Designing a minibinder against a Terriglobia cupin domain protein

The chemical problem at this site is its mixed character. The target, a cupin type-1 domain-containing protein from Terriglobia, presents leucines and tyrosines interspersed with acidic and basic side chains, so a binder has to cover nonpolar patches without stranding the charges beside them. All structures and binding changes here come from a computer model that evaluates predicted interfaces, and none is measured.

Target sequence: MRTLFALTLFTILPALAQTPGDHSRVPPARVPSPYLSAADAQAGLNQLDPKLIASYTGGAVQVGKGLNATVRRRARGPQYAITHPREIEYMVITKGSATLVTGGTLIPPTIDSDPYPNADPNALIRSAKGVQGGLARKVGPGDVIVNLPGTAHWFSEIDGEIEYAEIRVPNVDPAPGIEPFAVSPKK

Starting binder, 68 residues: MIDLDKLTKDELLFLYVFSDSQKDGAAAFTPEERKIFGITEEQYKKLRKIAKANDPSDLFDELQDRLF

Each mutant is built on, and compared with, the best design so far, called the current lead.

(1) S21A with A28L leaves predicted affinity about the same. Binder Ser21 gives up its hydrogen bond to target Thr57, apparently at little cost. Binder residue 28 bonds to target Arg126 through its backbone, which leucine does just as alanine did. The starting design remains the current lead.

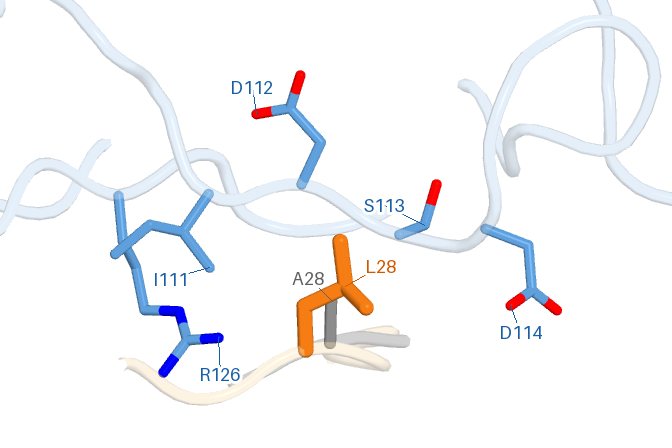
A28L near target Ile111, Asp112, Ser113, Asp114 and Arg126, with the old side chain gray, the new one orange and the target's residues blue. Dashes in these pictures mark polar contacts in a single prediction; the text goes by what most predictions agree on, which may be fewer bonds.

(2) Y16H with E33N is predicted to weaken binding. Binder Tyr16 rests on target Leu52 and hydrogen-bonds to the backbone of target Ala60, while histidine only grazes Leu52. Binder Asn33 keeps hydrogen bonds to target Tyr56 and Thr57 but loses the glutamate's contact with Tyr80, probably for lack of reach. The binder also shifts on the target. Neither change is kept.

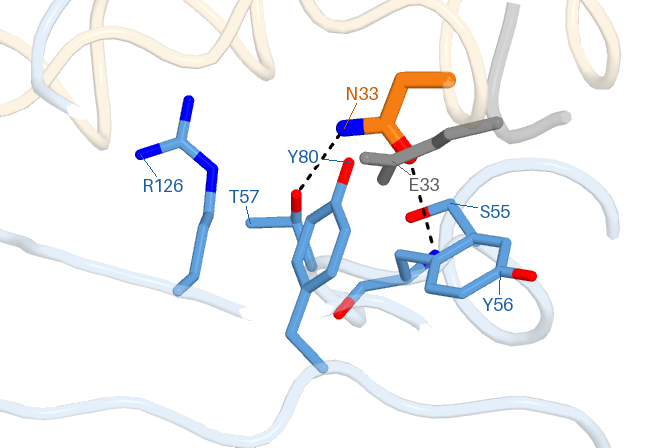
E33N beside target Ser55, Tyr56, Thr57 and Tyr80.

(3) L13I with Y44F gives a far poorer predicted binder. Binder Leu13 normally lies against target Asp49 and Leu52, whereas binder Tyr44 has no consistent target contact. The model cannot place this mutant reliably, so there are no new contacts to explain the drop.

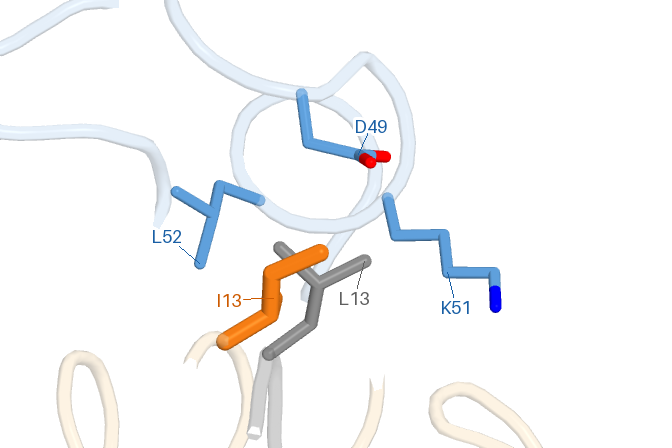
L13I with target Asp49, Lys51 and Leu52.

(4) D20H with E33S is strongly disfavored by the calculation. The changes remove binder Asp20, which pairs with target Arg72, and binder Glu33, which hydrogen-bonds to target Tyr56, Thr57 and Tyr80. Either loss could matter, but the mutant's placement is too uncertain to show what remains.

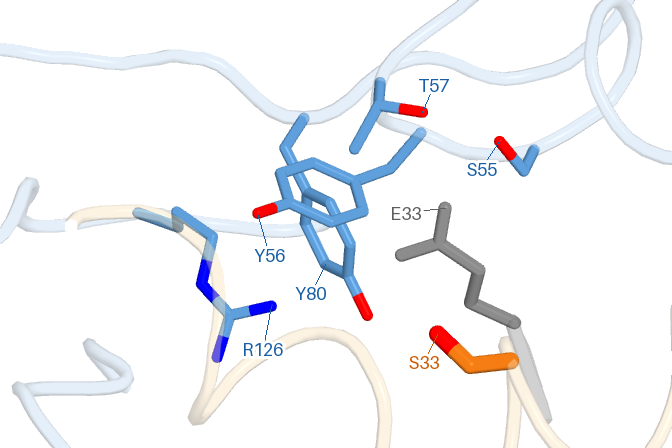
E33S with target Ser55, Tyr56, Thr57 and Tyr80.

(5) T30I with D58E is predicted to strengthen binding. Binder Thr30 hardly reaches the target, but isoleucine settles against target Tyr56, Tyr80 and Ile111, a natural setting for a nonpolar side chain. Binder residue 58 loses its salt bridge to target Lys65, as does binder Asp61, while binder Asp65 gains one. The new packing is the likelier benefit, though it is not isolated. This mutant becomes the current lead.

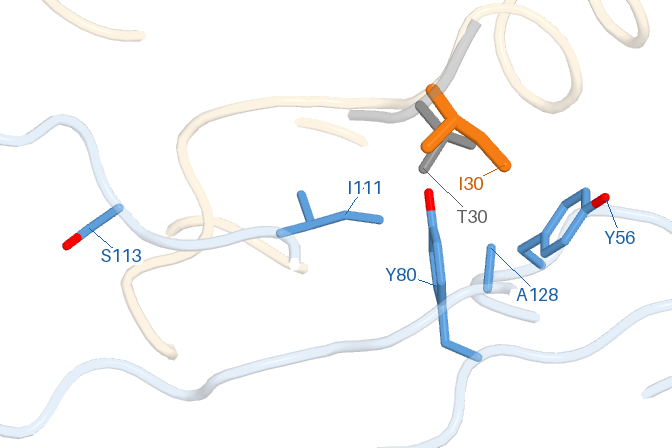
T30I among target Tyr56, Tyr80 and Ile111.

(6) With K23R and E33D, predicted affinity is much lower. Binder residue 23 only brushes target Gln62, before and after. Binder Asp33 retains the charge and the bond to target Tyr56's backbone, but loses the packing and the bonds to target Thr57 and Tyr80. This suggests that charge alone is not enough without glutamate's length.

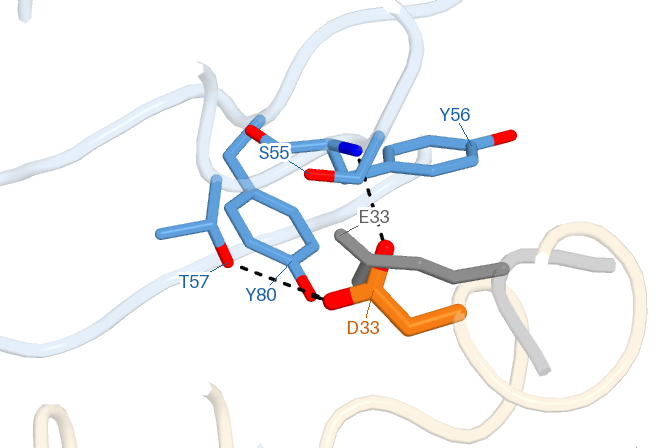
E33D next to target Ser55, Tyr56, Thr57 and Tyr80.

(7) E33K with I36V is predicted to be very harmful. Lysine replaces binder Glu33's hydrogen-bond acceptor with a positively charged donor, and valine trims binder Ile36, which leans on target Lys51 and Tyr56. No dependable binding arrangement emerges, so these explanations are tentative.

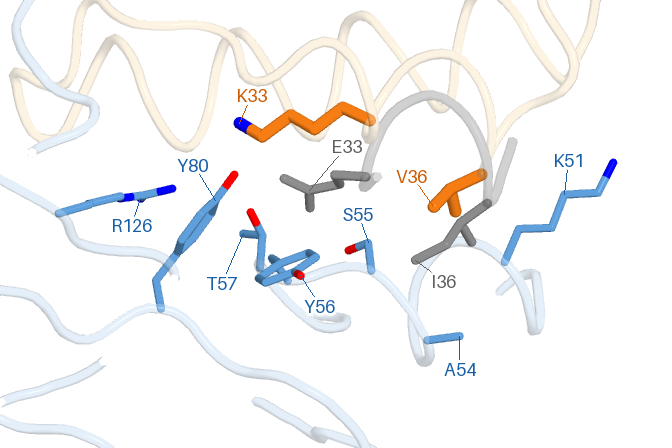
E33K and I36V with target Lys51, Ser55, Tyr56, Thr57 and Tyr80.

(8) A27V with E32N is predicted to weaken binding sharply. Binder Ala27 fits against target Ser113 and Asp114, whereas valine only skims that loop, perhaps because its branch cannot sit as close. Binder residue 32 still touches target Tyr56 but loses its charge. The salt bridge from binder Lys52 to target Asp114 also goes. These contacts only partly explain so large a drop.

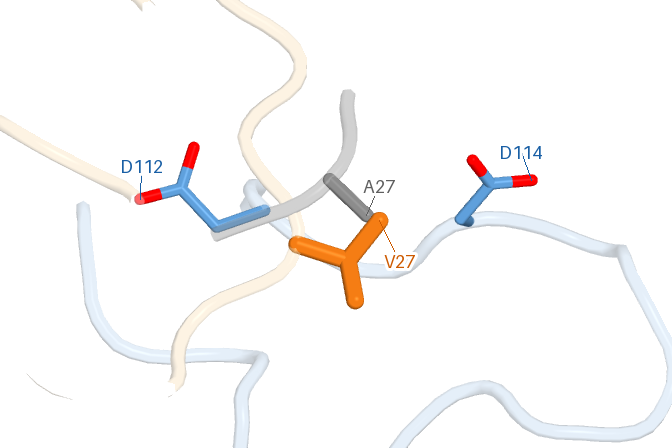
A27V near target Asp112 and Asp114, with the old binder laid onto the new pose.

(9) Y16Q with K23R yields a better predicted binder. Binder Arg23 now hydrogen-bonds to target Gln62, which lysine scarcely reached, despite lying near the positive target Arg72. Binder Gln16 gives up the tyrosine's contacts, so those appear dispensable. K23R also featured in mutant 6, which points to E33D as the trouble there. Both changes join the current lead.

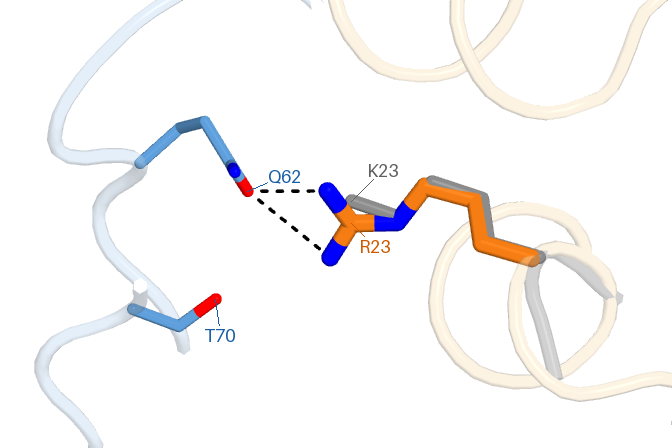
K23R with target Gln62 and Thr70.

(10) F18L with D24E is disfavored by the calculation. Binder residue 18 makes no lasting target contact in either form. Binder Glu24 preserves the aspartate's salt bridge to target Arg168 and backbone bond to target Leu124, but its carboxylate now lies near target Glu166 instead of Glu87. The longer side chain may sit less comfortably among these acids.

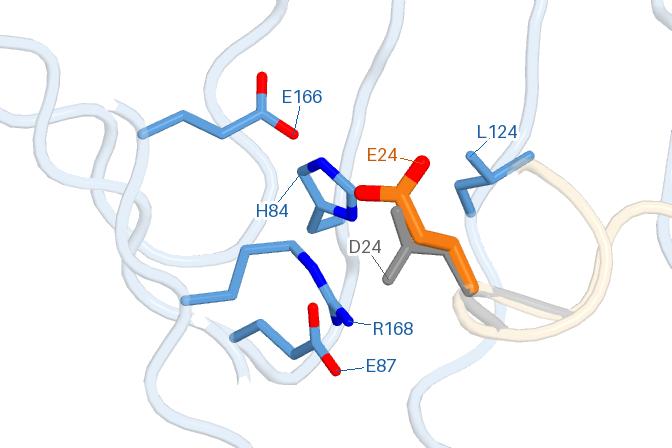
D24E among target His84, Glu87, Leu124, Glu166 and Arg168.

(11) Predicted affinity is lower for D24E with F37Y. Binder Glu24 keeps the salt bridge to target Arg168, but approaches target Glu89 and Glu166 and leaves His84. Binder Tyr37 still covers target Lys51 and Leu52 while losing Ser55. A second decline with D24E suggests that the shorter acid fits better, so the current lead keeps Asp24.

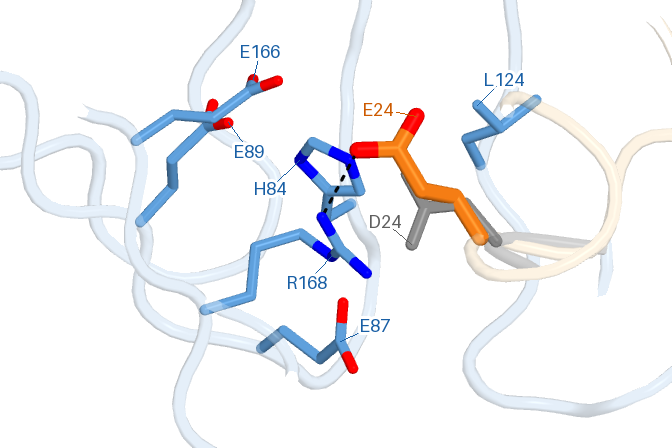
D24E with target His84, Glu87, Glu89, Leu124, Glu166 and Arg168.

(12) L13R with F68L is a much poorer predicted binder. Binder Arg13 forms a salt bridge to target Asp49, but binder Lys9 loses its own, and the arginine sits near the like-charged target Lys51. Both new residues lose contact with target Leu52, so uncovering that nonpolar side chain is a plausible cost.

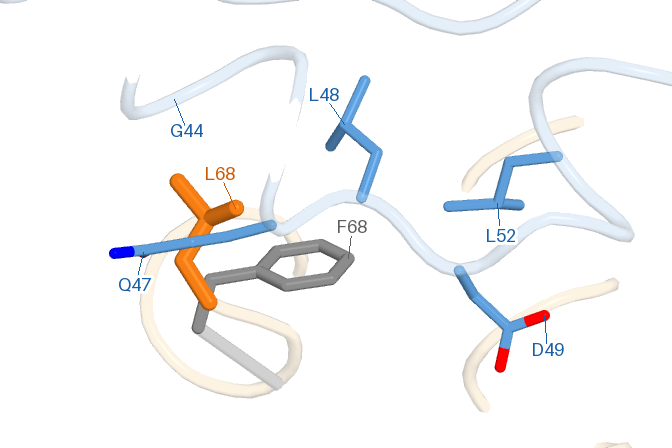
F68L beside target Gln47, Leu48, Asp49 and Leu52.

(13) S21Q with F29P is predicted to be helpful. Where binder Ser21 now makes only glancing contact, glutamine is long enough to lie against target Thr57 and hydrogen-bond to target Arg126. Binder residue 29 has little target contact either way, though proline may stiffen its loop. Binder Gln16 also comes to rest on target Leu52. The credit cannot be divided, and both changes enter the current lead.

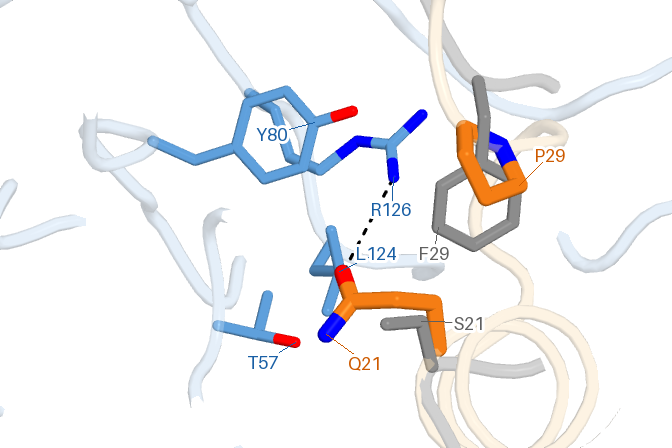
S21Q and F29P with target Thr57, Tyr80, Leu124 and Arg126.

(14) I30T with F60I lowers predicted affinity greatly. Binder Thr30 keeps its backbone bond and packing with target Tyr80 but loses Tyr56. Binder Ile60 still touches target Gln62, while binder Gln64 and Phe68 lose contacts with target Ala60 and Val61, respectively. The result agrees with mutant 5 in favoring Ile30, although F60I may contribute.

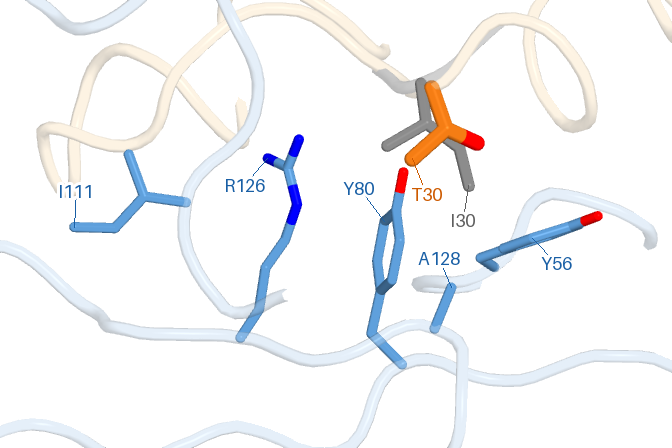
I30T among target Tyr56, Tyr80 and Ile111.

(15) L13I with D65N is predicted to weaken binding. Binder Ile13 holds on to target Asp49 and Leu52 but misses Lys51, which leucine touches in the current lead. Neutral binder Asn65 loses the salt bridge to target Lys65. Either could be responsible, although mutant 3 also casts suspicion on isoleucine.

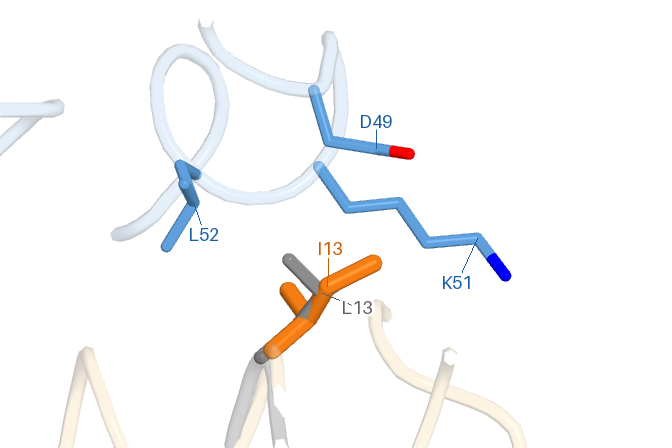
L13I against target Asp49, Lys51 and Leu52.

(16) The calculation heavily disfavors L13F with E33T. Binder Phe13 still covers target Asp49 and Leu52, trading Lys51 for Leu48, and binder Lys9 loses its salt bridge to Asp49. Binder Thr33 has none of the glutamate's contacts with target Tyr56 and Tyr80. Given the other replacements at position 33, that loss is the stronger suspect.

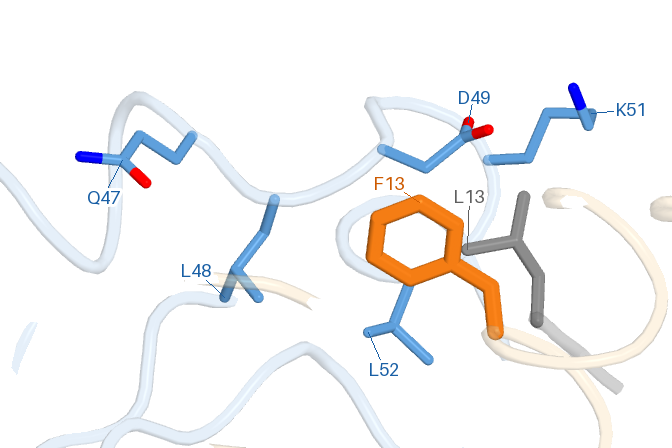
L13F with target Leu48, Asp49, Lys51 and Leu52.

(17) L13K with R23M is predicted to be harmful. Like arginine earlier, binder Lys13 takes over the salt bridge to target Asp49 from binder Lys9 and leaves target Leu52. Binder Met23 cannot reproduce the arginine's hydrogen bond to target Gln62. Removing the positive charge near target Arg72 and Arg168 apparently does not compensate, and the current lead stands.

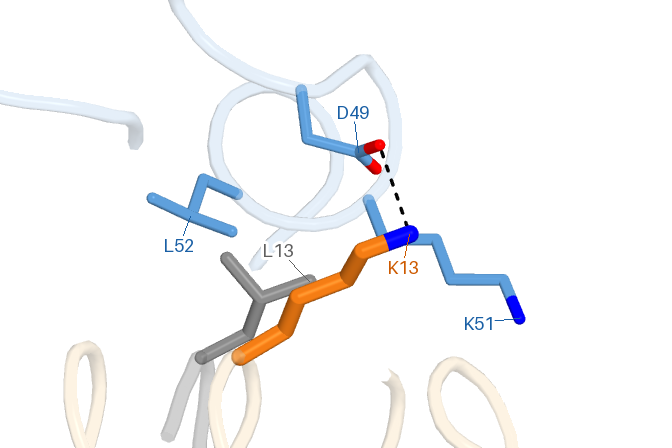
L13K near target Asp49, Lys51 and Leu52.

The best design overall is mutant 13, carrying Y16Q, S21Q, K23R, F29P, T30I and D58E. It is a far better predicted binder than the starting design, and the model is confident in its interface.

Final sequence: MIDLDKLTKDELLFLQVFSDQQRDGAAAPIPEERKIFGITEEQYKKLRKIAKANDPSELFDELQDRLF

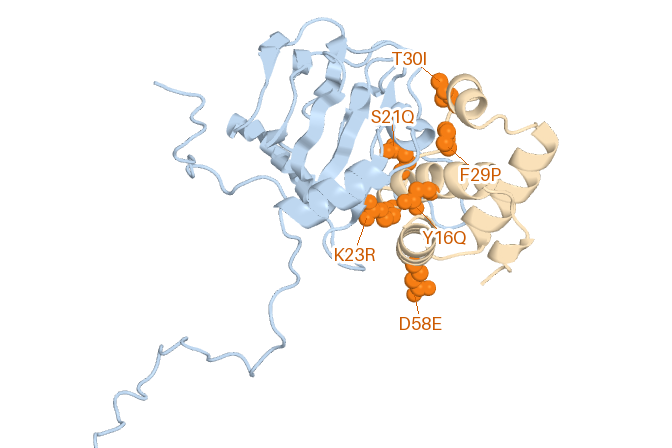
The whole final complex, with the target pale blue, the binder pale orange and the side chains that differ from the start as orange spheres.

What does this target want from a binder? Every change came paired with another, so these preferences are inferred. At target Tyr56 and Tyr80, the predictions favor binder Glu33, long enough to hydrogen-bond and pack, alongside nonpolar Ile30. Around target Leu52 they favor Leu13, with binder Lys9 and Asp10 pairing with the neighboring Asp49 and Lys51. They also favor long hydrogen-bond donors, with binder Gln21 reaching target Arg126 and binder Arg23 reaching target Gln62.

The favored design keeps binder acids opposite the target's basic residues: Asp20 at Arg72, Asp24 at Arg168 and Asp65 at Lys65. It also retains a small Ala27, and packing from binder Ile36, Phe37, Phe60 and Phe68, though the evidence at each is thinner.

The predictions argue against shortening binder residue 33 or reversing its charge, lengthening Asp24 toward the target's glutamates, and replacing Leu13 with a charged, beta-branched or aromatic side chain. A new salt bridge appears to be a poor trade when it displaces an existing one and gives up nonpolar packing.